# A nanobody against a LysR family transcriptional regulator

The target is a LysR family transcriptional regulator from Eubacteriales, possibly a single domain of it.

Target sequence: MVKPMMTVDDVAEVLAYSKSHSYKIIERLNKELESKGYLTRPGMISRKYFYERTGLEMPPEEKGGTANEG

Starting nanobody, numbered sequentially: QVQLVESGGGLVQAGGSLRLSCAASERTSGILVYGWFRQAPGKEREFVAAIYWITDDTDYADSVKGRFTISRDNNKNTISLQMNSLKPEDTAVYYCAAGRGAGSVVSRSSYTHWGQGTQVTVSS

All structures and outcomes here are computed predictions about the interface, not measurements.

## Across the CDRs

Does predicted binding get worse or better with I54V/R100K/A102G? Much worse, with no reliable pose. In the starting design, the incumbent, CDR2's Ile54 rests against target Ile25, Arg28 and Leu29. In CDR3, Arg100 hydrogen-bonds through its backbone to target Tyr17 and leans on Leu56, while Ala102 is peripheral. Shortening Ile54 or replacing Arg100 could weaken the fit.

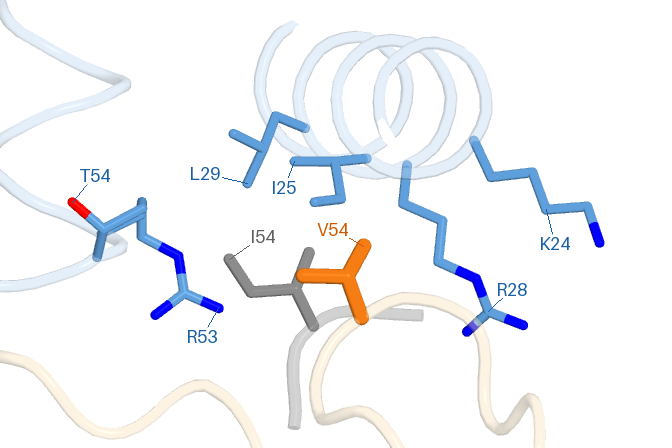
I54V near target Ile25, Arg28 and Leu29, with the old side chain gray, the new one orange and target residues blue. Each close-up shows one of several predicted models, with close polar atoms joined by dashes; a bond that most other predictions lack is treated as absent in the text.

Is it true that D56G/R108E/S110A is predicted to bind more poorly than the incumbent? No, binding looks comparable. Glycine removes the salt bridge from binder Asp56 to target Arg28, which therefore seems dispensable. CDR3 positions 108 and 110 make no lasting target contact before or after.

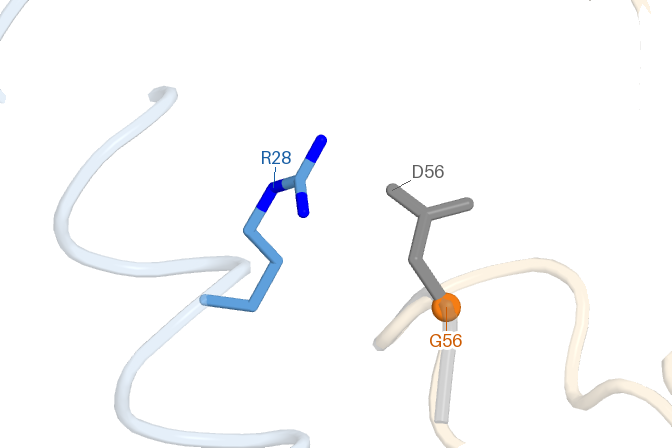
D56G beside target Arg28.

Will I31L let the binder engage the target more strongly? No, about as strongly in the model. Neither isoleucine nor leucine at this CDR1 position holds on to the target.

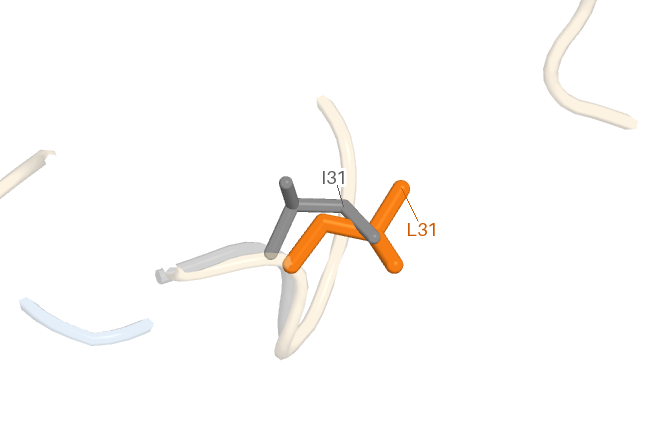
I31L, with no target residue near enough to draw.

Is the A102G candidate expected to bind better or worse than the incumbent? Neither. Glycine, like alanine, only grazes target Leu15, Ala16 and Tyr17. This points to I54V, R100K or the combination as the trouble in the first candidate.

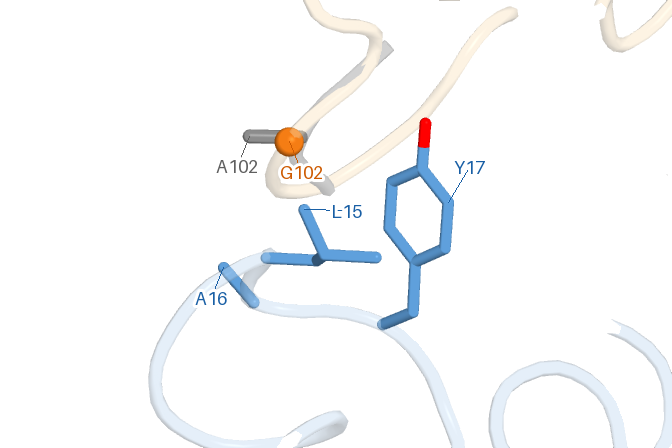
A102G beside target Leu15, Ala16 and Tyr17.

## CDR2 and the target's helices

How does predicted binding shift, if at all, with Y52L? Sharply downward, and no dependable pose emerges. Binder Tyr52 lies against target Tyr17 and His21. Leucine is hydrophobic too, but probably cannot replace a broad, flat ring against these aromatic side chains.

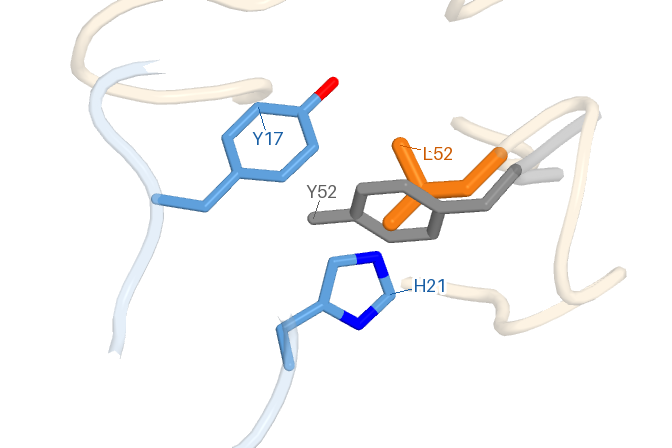
Y52L beside target Tyr17 and His21.

Does binding get worse or better with W53E? Better, the model predicts, and this candidate becomes the incumbent. Binder Trp53 only brushed target Arg53, whereas glutamate forms a salt bridge with it, the likely source of the gain. Binder Ile54 stops packing against target Arg28, but framework Arg72 also loses its potentially repulsive closeness to that arginine.

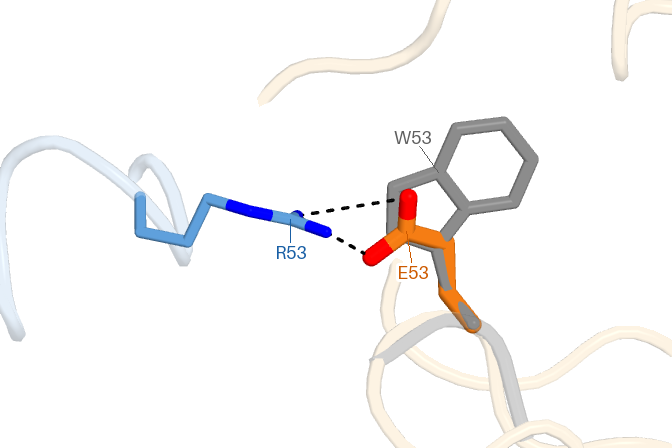
W53E beside target Arg53.

Would L32V/T55Y/G101S bind more poorly than the incumbent? Yes, far more poorly by prediction, with no convincing pose. Binder Thr55 hydrogen-bonds to target His21 and nestles against it, Lys24 and Ile25, where tyrosine may be too bulky. Valine also shortens CDR1's Leu32, which meets target Thr54, and serine adds a side chain at CDR3's Gly101, near target Tyr17. Any of these could be responsible.

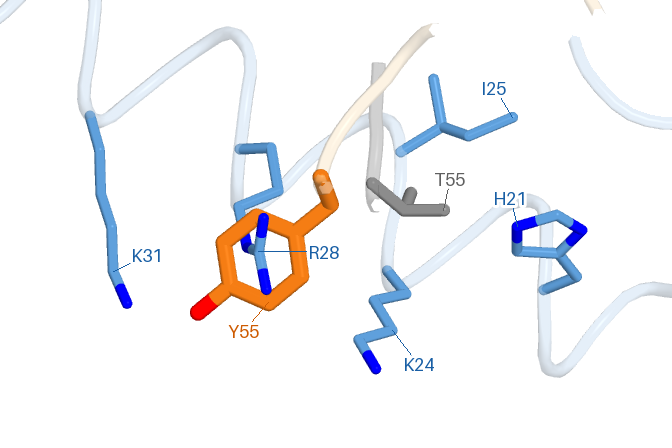
T55Y laid onto the earlier design's pose, near target His21, Lys24, Ile25 and Arg28.

## CDR3, CDR1 and the surfaces they face

Will T112S tighten the binder's grip? No, predicted binding stays about level. This CDR3 position has no steady partner on the target with either residue, so losing a methyl group appears to matter little.

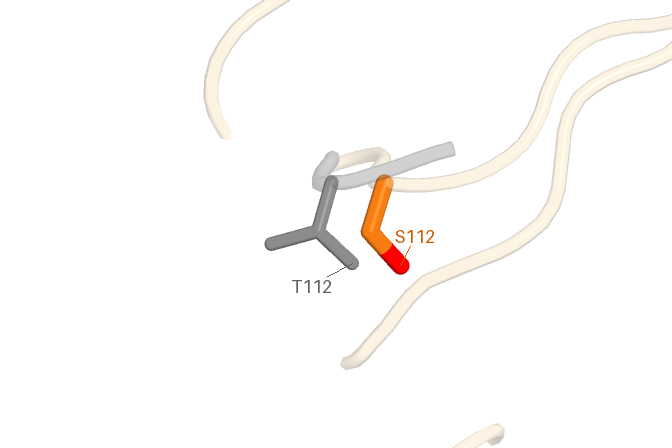
T112S, with no target residue within drawing range.

Should A102P bind better or worse than the incumbent? Worse; predicted binding drops. Proline presses against target Leu15, which alanine only skimmed. However, binder Gly30 loses its backbone hydrogen bond with target Thr54, and binder Arg100 loses its backbone bond to Tyr17 and its packing against Leu56. Proline's rigid ring plausibly reshapes CDR3, costing more than it adds.

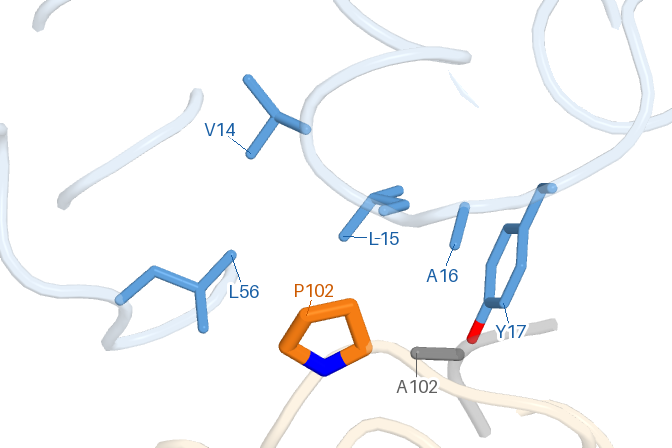
A102P near target Leu15, Ala16, Tyr17 and Leu56.

Which way, if any, does binding move with S29L/L32V/I54V? Steeply down in the prediction, leaving no trustworthy pose. CDR1's Ser29 lies at the fringe, by target Thr54 and Gly55. The valines trim binder Leu32, against target Thr54, and binder Ile54, against Ile25 and Leu29. Each valine has appeared in an earlier collapse, suggesting that reach matters, but neither is tested alone.

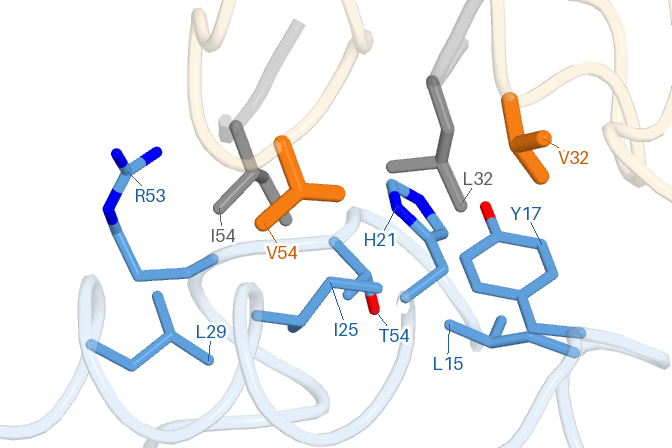
I54V and L32V near target Leu15, Ile25, Leu29 and Thr54.

Does Y52F/I54R/A102S make binding worse or better? Much worse, the model suggests, and it finds no credible pose. Phenylalanine keeps the ring facing target Tyr17 and His21, and serine is a small change at a marginal contact. Arginine is the likeliest culprit, since it brings charge to the hydrophobic patch of target Ile25 and Leu29, in an already positive neighborhood.

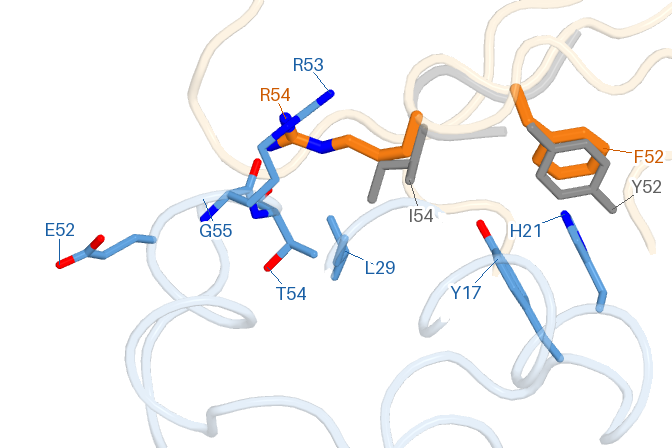
I54R and Y52F laid onto the earlier design's pose, near target Tyr17, His21, Leu29 and Arg53.

Is it fair to expect weaker binding from G30H/L32H/D56N? Yes, much weaker in the model, with no settled pose. Binder Gly30 bonds backbone to backbone with target Thr54, and binder Leu32 rests on the same residue. Histidines may crowd this close approach. Binder Asp56 now hardly reaches target Arg28, making asparagine a less likely cause.

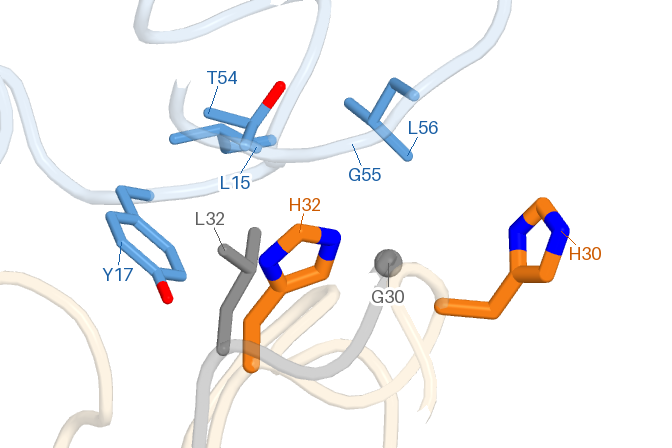
L32H and G30H near target Leu15, Thr54 and Gly55.

## Around target Tyr17 and Thr54

Will A102D/S104G/R108L let the binder engage the target more strongly? Yes, by prediction, and this becomes the incumbent, retaining W53E. The contacts do not explain the gain. Binder Asp102 just grazes target Leu15 and Ala16, positions 104 and 108 remain unengaged, and binder Gly103 even loses a backbone hydrogen bond with Ala16. CDR3's shape or lower charge might matter, but no single mutation can be credited.

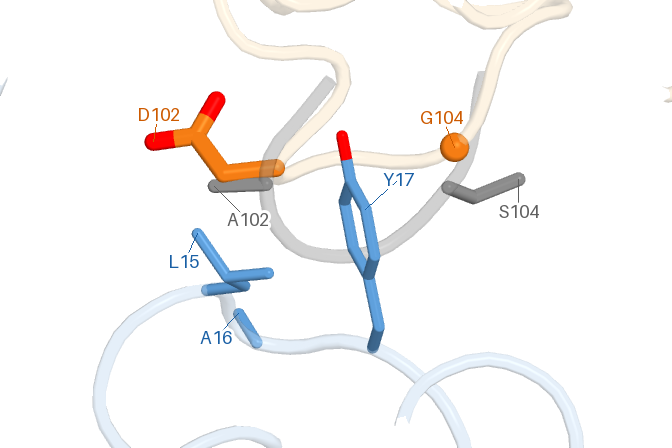
A102D and S104G near target Leu15, Ala16 and Tyr17.

Is Y52F predicted to bind better or worse than the incumbent? About the same, so tyrosine stays. Phenylalanine lies against target Tyr17 and His21 just as tyrosine does. Taken with the leucine result, this suggests that the ring matters and the hydroxyl is optional.

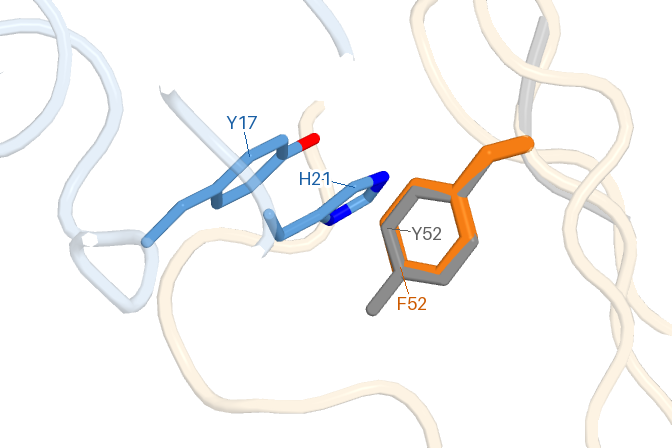
Y52F beside target Tyr17 and His21.

How does modelled binding shift with S29T/L32I/D56T? It falls heavily, and no reliable pose remains. Binder Ser29 is marginal and Asp56 now has no steady contact, so suspicion falls on replacing Leu32. Isoleucine, like valine, branches next to the backbone and may fit poorly against target Thr54, though the accompanying mutations leave this unproven.

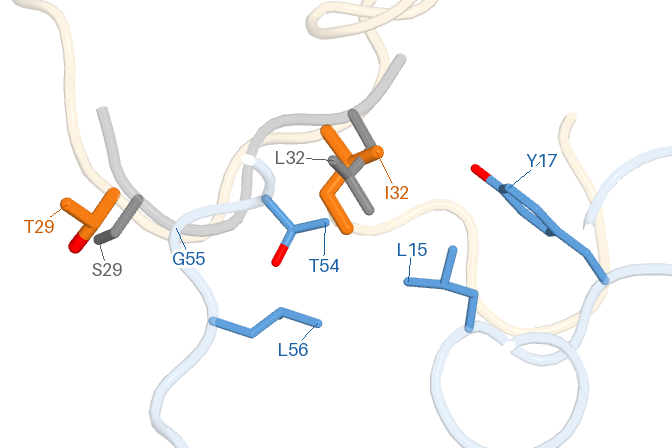
L32I and S29T near target Leu15, Thr54 and Gly55.

Does binding get worse or better with G101A? Worse, according to the prediction. Alanine, like glycine, only brushes target Tyr17, and binder Ile54 even gains packing against target Arg53, so the contacts do not account for the drop. CDR3 may need glycine's backbone freedom here, which would also fit the poor candidate containing G101S.

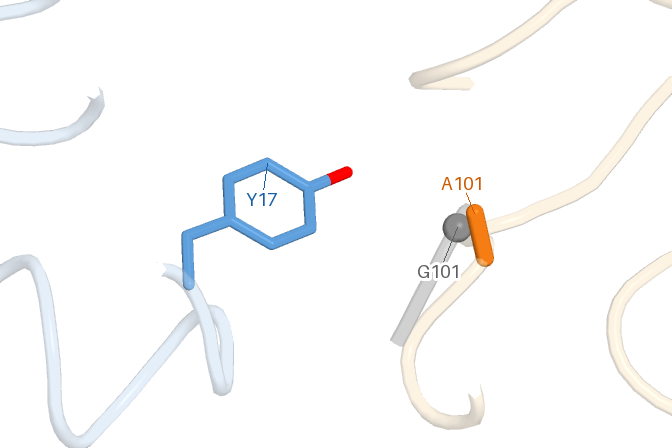
G101A beside target Tyr17.

Is it true that S29L binds more poorly than the incumbent? No, predicted binding is comparable, and serine stays. Leucine settles against target Gly55, while binder Arg27 gains a hydrogen bond to the backbone of target Arg53. That also brings positive charges together, perhaps cancelling the benefit. The result shifts suspicion for the S29L/L32V/I54V collapse toward the valines.

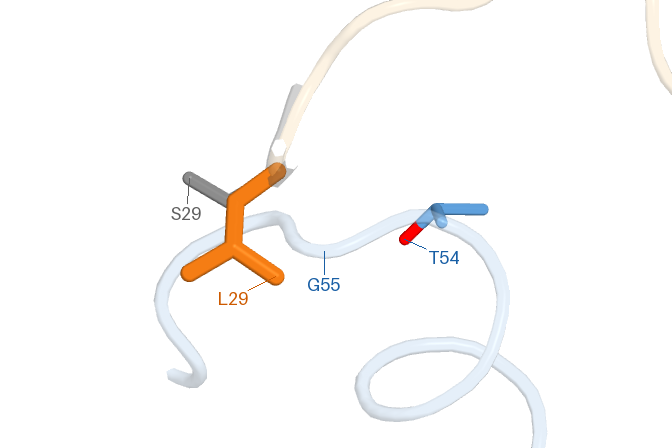
S29L beside target Thr54 and Gly55.

## What the target wants

The best design carries W53E/A102D/S104G/R108L. It is predicted to bind far better than the starting nanobody, with moderate confidence in its modelled interface.

Final sequence: QVQLVESGGGLVQAGGSLRLSCAASERTSGILVYGWFRQAPGKEREFVAAIYEITDDTDYADSVKGRFTISRDNNKNTISLQMNSLKPEDTAVYYCAAGRGDGGVVSLSSYTHWGQGTQVTVSS

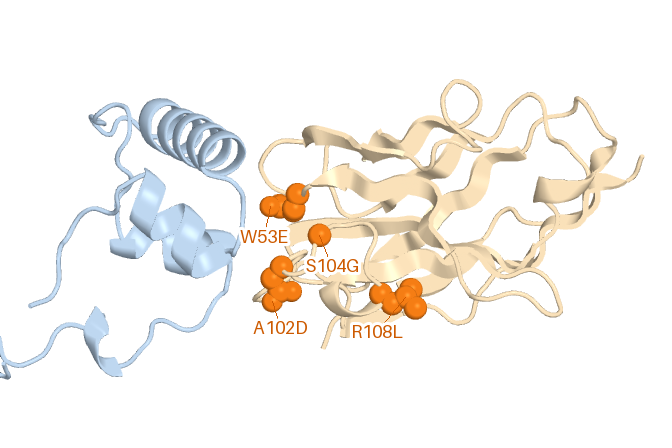
The final complex, with the target pale blue, the binder pale orange and the side chains that differ from the start as orange spheres.

In CDR2, the predictions favor an aromatic ring at 52 against target Tyr17 and His21, and glutamate at 53 to pair with target Arg53. The best design also keeps hydrophobic Ile54 against target Ile25 and Leu29, small polar Thr55 bonded to target His21, and Asp57 in a salt bridge with target Lys24.

In CDR1, they favor keeping Gly30 and Leu32 against target Thr54. In CDR3, they favor flexible Gly101 beside Arg100, which contacts target Val14, Tyr17 and Leu56. Support for binder positions 30, 32, 54, 55 and 100 comes from contacts and combined mutations, and Asp57 is never varied. Binder positions 29, 31, 56, 108, 110 and 112 appear more tolerant.

The clearest things to avoid in the binder are leucine at 52, alanine at 101 and proline at 102. With less certainty, the predictions also discourage shortening or charging Ile54, enlarging Gly30 or Thr55, and replacing Leu32.